# Editing an antibody Fv against a Spo0A C-terminal domain protein

The target is a bacterial protein containing the C-terminal domain of sporulation initiation factor Spo0A.

Target: MDKQTNIALRKTLDQIGASHSLKGYTYTIRAIEKCLDDRDALRCVMKEIYAKIAEENGTTASKVERNIRNLIEVTWINGNVNAINEIFGYTVSTKKGKPTNSEFIAVITDFVSLHGQEIESDSYKWRE

Starting Fv: VH: QVQLVQSGAEVKKPGASVKVSCKASGYSFTSLHFHWVRQAPGQGLEWMGRIFPAIDTTKYAPRLQDRVTMTRDTSTSTVYMELSSLRSEDTAVYYCASQNKTSFYWGQGTTVTVSS VL: DVVMTQSPLSLPVTLGQPASISCKSSQSLDKLLGFTSLNWFQQRPGQSPRRLIYQASNRDPGVPDRFSGSGSGTDFTLKISRVEAEDVGVYYCLQIGQDSDLFGQGTRLEIK

A model of the two together, with the target as the first chain:
């Protein structure tokens, strides 16, 4: 994952209110890196991603999955609802409408890849 | 730089389907977003949808979402647009366009004629 | 849901004179993330479109500096400081967003 996309990803997670204190923050970044670092169309297979992240961090795939899910839940409860709606759409609910891990990762990946230059730009209001 | 080469012109009857291909070269295929845009004779540009091949995500124009499907084949660096249940008003030049972080490139266009 | 409206739809201009094209959206394009996803495209007769401006005001590589974009919120403008014969064609604004991507109707620029 290139530097511009990494900066855009971190800014986006921060803007929706994802907490740096949760292990799911780092795991989400690694998951997105693995989705983008794939020459195979099926690279973004969640079971394989969890297994690889777990190996890198001395943990289990189940714990990786749970930590990402917890990050999403905490973000939907405590995060910036306006930023969440802007990225994920107006049907977002803090308890009923939160995405799955796969949906969260896919939407964020697409958003930062499509808008990476604009997000990183100096004209960006909330440049980190 | 990115080059986009589209499949050739097609003549179809109402009710049929058409599948247009767009082969990309000169950049990492999975780093590009691809748009499909059509232009009816004498008319403006109409956005049909986009696909991000890296994670196989698509977004379609609401007017077309029931009839359009966009797919990709990473082994051939090719994206496809299929439009079903064709009508005479679907007669247009169909463009693929690709977007990376800094640039926006267009294919040569594919003429699709729908006539009885 | 967003509607992009261009004016004028036809723009005859004397060679060497300035030209100005307006694009208005039904909803603000200024997002909480602080960027504007408004683009301008040029389509010369018989050719595929070419992007001129991205993010409302940034020129694509190779675009002459007589082209400039400005605006924010709902109102955007493309200006050509001195129209040349090669500028004949149709100009489109495009909004790229999360809900959908939408073109304006186009503005046909002609030399009178």

The site is largely helical. Target Ala106 to Glu118 form its core, mixing nonpolar and acidic side chains, flanked by patches around Cys35 and Glu86. Numbering is sequential along each chain, without an antibody scheme.

All structures and outcomes here are computed predictions, and no binding has been measured. Each variant is compared with the parent, the best design so far.

## Heavy-chain Ala54→Asp; light-chain Leu33→Thr

Problem: Ala54 grazes target Cys35 and Leu36, while Leu33 rests against target Glu86 and Tyr124. For binding, is this variant an upgrade or a downgrade?

Solution: A large predicted downgrade, with no reliable docking. Added charge beside a nonpolar patch or lost leucine packing could be responsible.

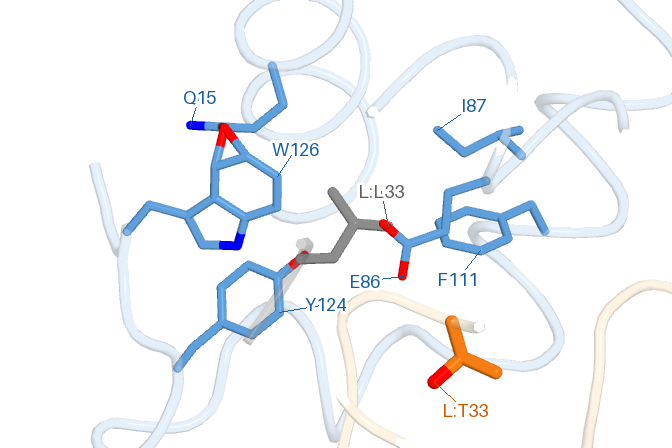
Light-chain Leu33→Thr overlaid on the parent's pose, old side chain gray and new orange, with target residues including Glu86 and Tyr124 blue. Dashes in these pictures mark polar contacts in a single prediction; a bond that most other predictions lack is treated as absent in the text.

## Heavy-chain Ala54→Trp, Thr102→Lys

Problem: Ala54 brushes target Cys35 and Leu36, and Thr102 brushes target Gln117. After these edits, how well does the Fv bind?

Solution: Far less well, the model predicts, and its placement becomes uncertain. One or both positions may lack room for a larger residue.

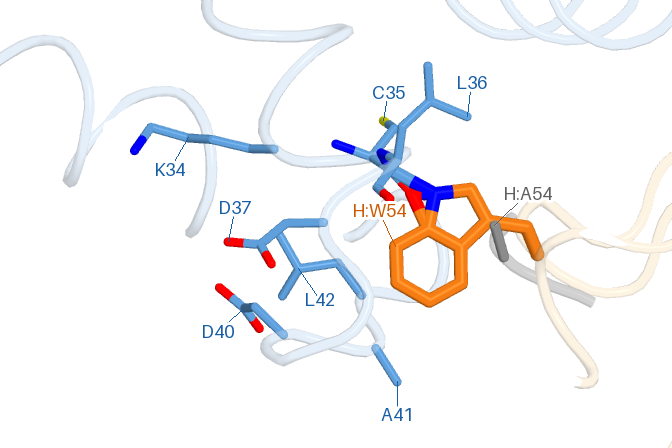
Heavy-chain Ala54→Trp with target Cys35 and Leu36.

## Heavy-chain Thr30→Asn, Arg50→Tyr, Ile55→Glu; light-chain Phe35→Tyr

Problem: Ile55 nestles among target Cys35, Cys44, Ala106, Thr109 and Asp110. Arg50 meets target Leu114, Thr30 skims target Asp38, and Phe35 has no stable partner. Assess whether affinity rises or falls.

Solution: Predicted affinity falls sharply, leaving no dependable pose. Glutamate in a mostly nonpolar patch beside target Asp110 is one plausible cause.

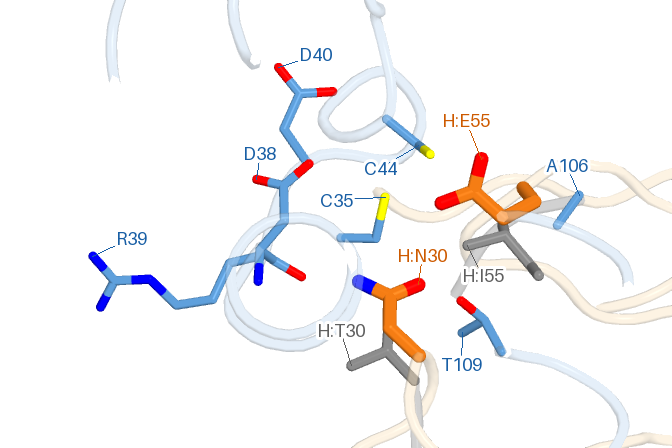
Heavy-chain Ile55→Glu and Thr30→Asn overlaid on the parent's pose, with target Cys35, Asp38 and Ala106.

## Heavy-chain Thr57→Val; light-chain Asp30→Asn, Lys31→Pro, Leu32→Phe

Problem: Thr57 hydrogen-bonds to target Asp110, and the three CDR-L1 residues make no lasting contact. Could these edits tighten the hold?

Solution: Yes, the modelled hold is tighter, and this becomes the parent. Phe32 lies against target Gln15, Asn80, Asn82, Ala83 and Arg127. The backbone of light-chain residues 31–33 hydrogen-bonds to target Glu86 and Arg127, while Val57 keeps only packing against target Asp110. The newly engaged loop probably explains the gain, though no edit is isolated.

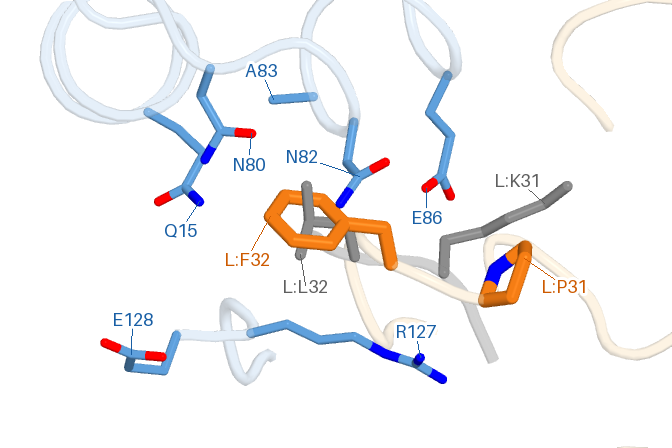
Light-chain Leu32→Phe and Lys31→Pro with target Asn82, Glu86 and Arg127.

## Heavy-chain Val57→Thr; light-chain Leu33→Ile

Problem: Val57 touches target Asp110, and Leu33 contacts target Glu86, Phe111 and Trp126. True or false: these edits boost affinity.

Solution: False; computed affinity drops steeply, and no clear pose emerges. Since the starting design docks with Thr57, suspicion falls on isoleucine, whose branch near the backbone may distort CDR-L1.

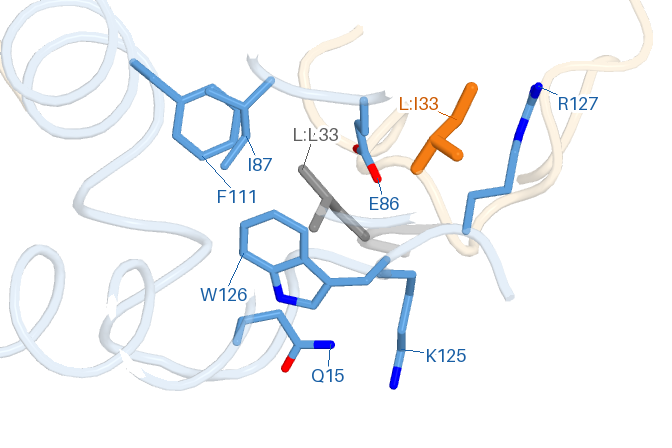
Light-chain Leu33→Ile with target Glu86, Phe111 and Trp126.

## Heavy-chain Ile55→Pro; light-chain Phe32→Asn, Ser37→Thr

Problem: Ile55 covers the target's Ala106 patch and Phe32 its Asn82 patch, while Ser37 hydrogen-bonds to target His115 and Glu118. Do these edits weaken or strengthen binding?

Solution: They greatly weaken predicted binding, with no trustworthy placement. Proline may bend CDR-H2, and asparagine offers less packing surface than a ring.

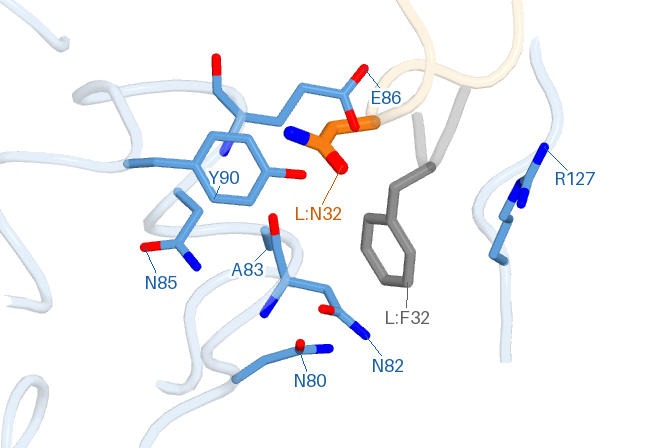
Light-chain Phe32→Asn overlaid on the parent's pose, with target Asn80, Asn82 and Ala83.

## Heavy-chain Arg50→Asn; light-chain Phe32→Gln, Phe35→Ser, Gly97→Leu

Problem: Arg50 meets target Leu114, Phe32 covers the target's Asn82 patch, and Gly97 grazes target His115. Phe35 now contacts target Phe111, His115, Glu118 and Tyr124. Upgrade or downgrade?

Solution: A severe computed downgrade, without a settled pose. Removing two aromatic rings probably strips away much of CDR-L1's packing.

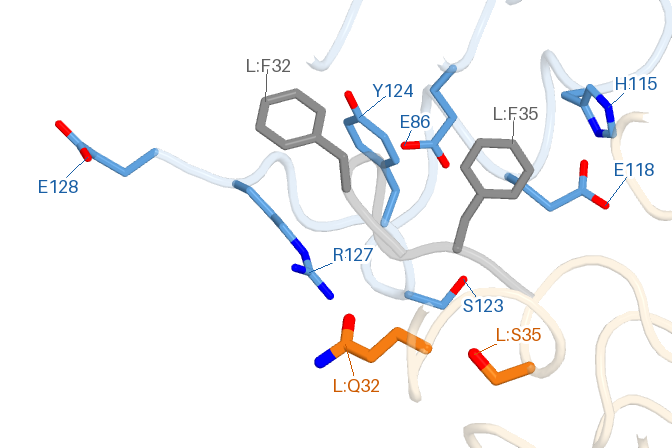
Light-chain Phe32→Gln and Phe35→Ser overlaid on the parent's pose, with target Glu86, His115 and Tyr124.

## Heavy-chain Ile55→Val; light-chain Asp99→Leu

Problem: Ile55 touches target Cys44, Ala106, Thr109 and Asp110. Asp99, in CDR-L3, has no regular partner. How well does this variant bind?

Solution: Better than before, by prediction, so it becomes the parent. Val55 trades target Asp110 for Cys35, and Leu99 brushes target Tyr90. Heavy-chain Phe52 and Val57 gain packing on target Thr109 and Ala106, respectively. Smaller valine may let CDR-H2 settle closer, and shedding a negative charge may suit this acidic surface.

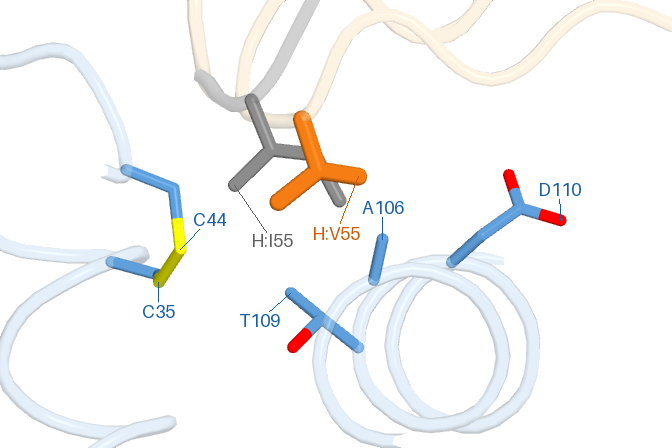
Heavy-chain Ile55→Val with target Cys35, Cys44 and Ala106.

## Light-chain Leu33→Ala, Ser37→Tyr

Problem: Leu33 sits against target Glu86, Ile87, Phe111 and Trp126, and Ser37 hydrogen-bonds to target His115. Assess whether the variant gains or loses affinity.

Solution: It is expected to lose a great deal. Tyr37 keeps the hydrogen bond, but Ala33 only skims target Tyr124, and light-chain Pro31 and Phe32 lose contacts. Leucine probably anchors the loop.

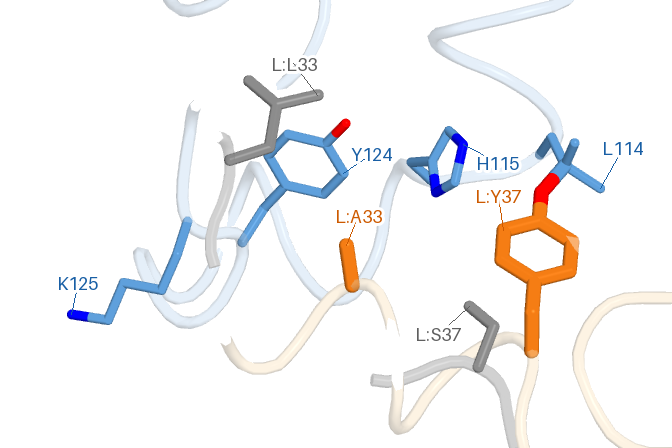
Light-chain Leu33→Ala and Ser37→Tyr, with the parent overlaid on the new pose and target His115 and Tyr124 drawn.

## Light-chain Phe35→Arg, Ser37→His, Gln98→Met

Problem: Phe35 and Gln98 both contact target Phe111, and all three residues meet target His115. Gln98 also hydrogen-bonds to the target's Ile87 backbone. Could the hold tighten?

Solution: No, the predicted hold is far looser. His37 hydrogen-bonds to target Glu118, but Arg35 disengages and Met98 merely grazes target Glu86 and Ile87. Uncovering target Phe111 may be the main cost.

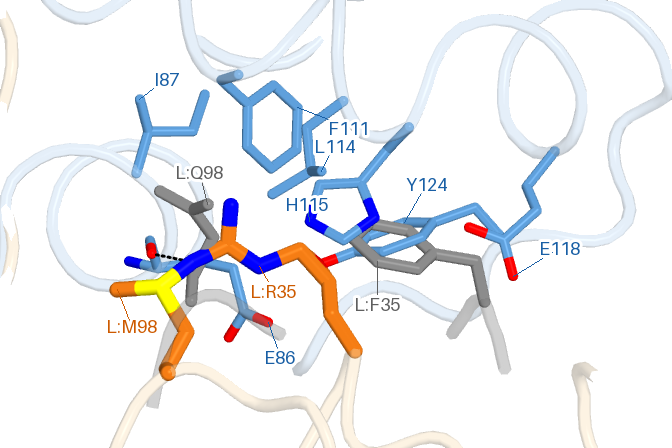
Light-chain Gln98→Met and Phe35→Arg with target Ile87, Phe111 and His115.

## Heavy-chain Val57→Asn; light-chain Phe32→Tyr, Gly97→Val

Problem: Val57 contacts target Ala106 and Asp110, Phe32 meets target Asn82 and Glu86, and Gly97 brushes target His115. True or false: affinity rises.

Solution: False; modelled affinity stays about level, and the parent is kept. Asn57 hydrogen-bonds to target Asp110, and Tyr32 to target Asn80. The ring still packs, and the new bonds may only repay the cost of displacing water.

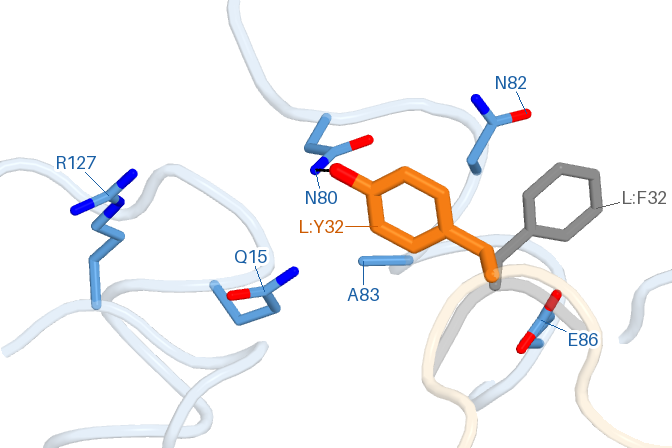
Light-chain Phe32→Tyr with target Asn80, Asn82 and Ala83.

## Heavy-chain Phe52→Tyr, Lys59→Arg; light-chain Leu33→Phe, Gly34→Ser

Problem: Phe52 contacts target Leu36, Thr109, Asp110 and Ser113, and Lys59 meets target Tyr90. Leu33 occupies the target's Ile87/Phe111 patch, while Gly34 skims target Lys125. Does binding weaken or strengthen?

Solution: Neither; predicted binding is roughly steady, and the parent stays. Tyr52 hydrogen-bonds to target Ser113, while Arg59 and Ser34 make little contact. Phe33 covers target Ile87 and Phe111, suggesting that a nonpolar ring can replace leucine.

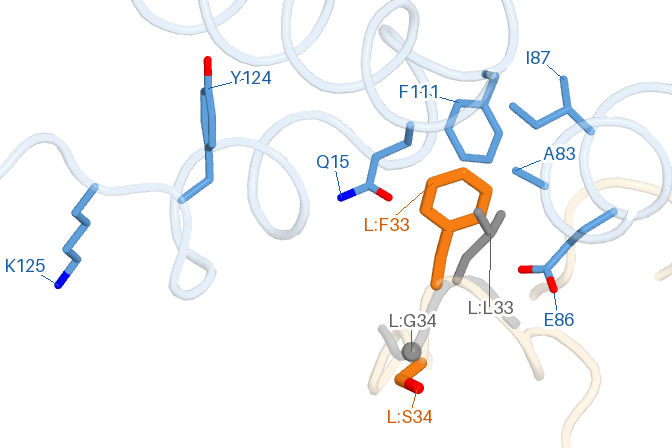
Light-chain Leu33→Phe and Gly34→Ser with target Ile87, Phe111 and Lys125.

## Heavy-chain Thr30→Leu, Val55→Thr, Asn100→Asp; light-chain Pro31→Arg

Problem: Val55 touches target Cys35, Cys44, Ala106 and Thr109, and Pro31 meets target Glu86 and Arg127. Thr30 and Asn100 lack stable partners. Upgrade or downgrade?

Solution: A predicted downgrade. Thr55 loses both cysteine contacts, Arg31 makes only a backbone hydrogen bond to target Glu86, and the other two remain unengaged. Polarity at heavy-chain 55 or loss of proline's rigidity may be responsible.

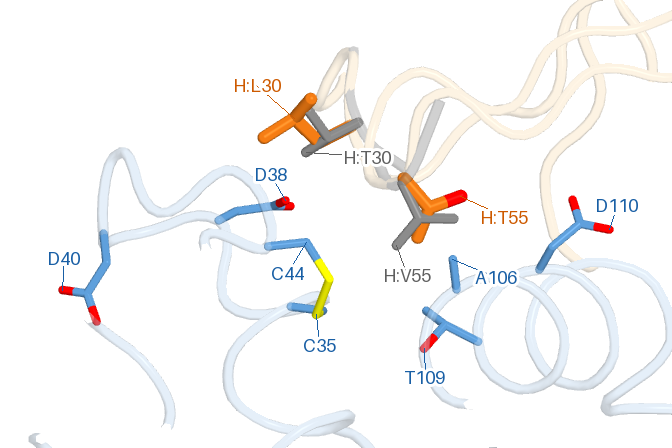
Heavy-chain Val55→Thr and Thr30→Leu with target Cys35, Asp38 and Cys44.

## Heavy-chain Thr30→Lys; light-chain Leu33→Glu

Problem: Thr30 has no lasting contact, while Leu33 lies against target Glu86, Ile87, Phe111 and Trp126. How well does the edited Fv bind?

Solution: It is expected to bind less well. Lys30 hydrogen-bonds to the target backbone at Cys35 and Asp37, but Glu33 disengages and its loop neighbours lose contacts. A carboxylate probably fits poorly in a nonpolar patch beside target Glu86.

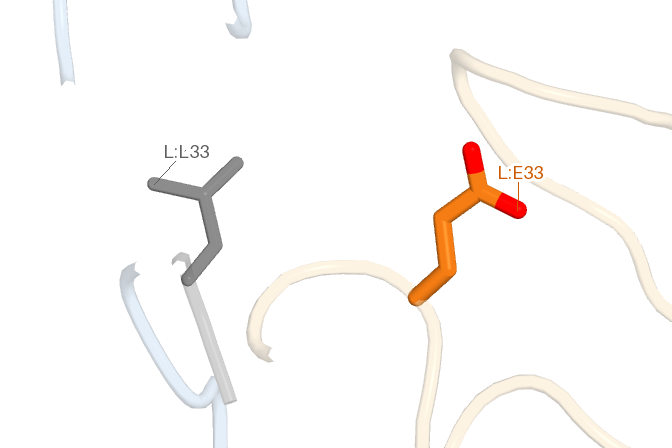
Light-chain Leu33→Glu, with the parent overlaid on the new pose.

## Light-chain Ala56→Val, Gln98→Pro, Ser100→Leu

Problem: Gln98 contacts target Glu86, Tyr90 and Phe111 and hydrogen-bonds to target Ile87 and His115. Ala56 and Ser100 are unengaged. Assess whether affinity is gained or lost.

Solution: A gain is predicted, making this the parent. Pro98 retains only target Phe111, but the light-chain Gly97 backbone now hydrogen-bonds to target His115. Light-chain Leu33 and Gln55 add packing on target Gln15 and Gln117, respectively. Proline may stiffen CDR-L3 favorably, though Val56 and Leu100, still out of contact, could help indirectly.

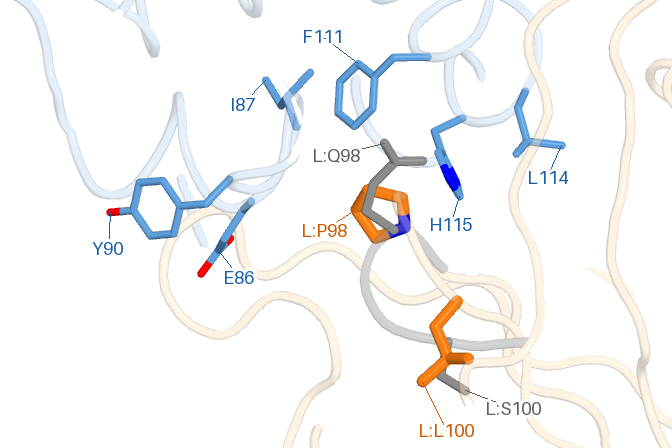
Light-chain Gln98→Pro and Ser100→Leu with target Ile87, Phe111 and His115.

## Heavy-chain His33→Thr; light-chain Leu33→Arg, Phe35→Tyr, Gly97→Ser

Problem: His33 hydrogen-bonds to target Asp110, and the Gly97 backbone to target His115. Leu33 and Phe35 both press against target Phe111. Could these edits give a tighter hold?

Solution: No, the computed hold is much looser, with no credible docking. Arginine in the nonpolar patch or loss of the histidine bond could explain it.

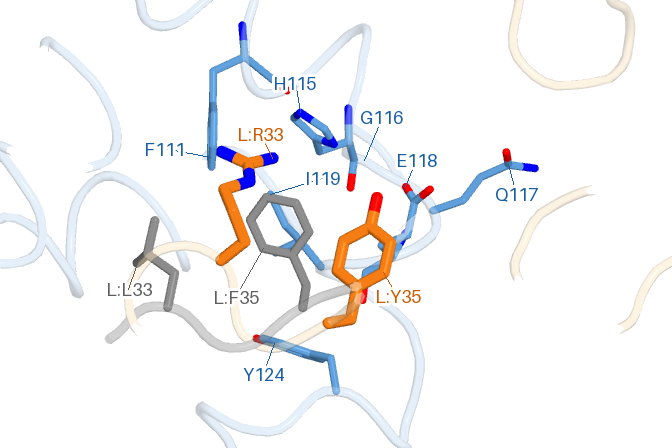
Light-chain Leu33→Arg and Phe35→Tyr overlaid on the parent's pose, with target Phe111, His115 and Glu118.

## What this target wants from a binder

The best design carries heavy-chain Ile55→Val and Thr57→Val, with light-chain Asp30→Asn, Lys31→Pro, Leu32→Phe, Ala56→Val, Gln98→Pro, Asp99→Leu and Ser100→Leu. It is predicted to bind far better than the start, with a confidently modelled interface.

Final Fv: VH: QVQLVQSGAEVKKPGASVKVSCKASGYSFTSLHFHWVRQAPGQGLEWMGRIFPAVDVTKYAPRLQDRVTMTRDTSTSTVYMELSSLRSEDTAVYYCASQNKTSFYWGQGTTVTVSS VL: DVVMTQSPLSLPVTLGQPASISCKSSQSLNPFLGFTSLNWFQQRPGQSPRRLIYQVSNRDPGVPDRFSGSGSGTDFTLKISRVEAEDVGVYYCLQIGPLLDLFGQGTRLEIK

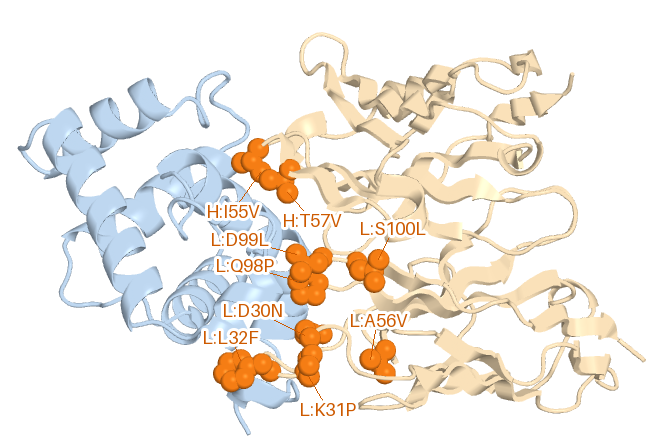
The final complex, target pale blue and binder pale orange, with side chains that differ from the start as orange spheres.

In the light chain, the predictions favor leucine or phenylalanine at 33 against target Ile87 and Phe111, an aromatic ring at 32, and backbone hydrogen bonds from both to target Glu86. Light-chain Phe35 and Pro98 complete the packing around target Phe111.

In the heavy chain, they favor a compact nonpolar residue at 55 against target Cys35 and Ala106, an aromatic ring at 52, and keeping His33 bonded to target Asp110.

They disfavor small, charged or beta-branched residues at light-chain 33, loss of the ring at light-chain 32 or 35, and polar residues or proline at heavy-chain 55. Because every variant combines edits, each preference remains an inference.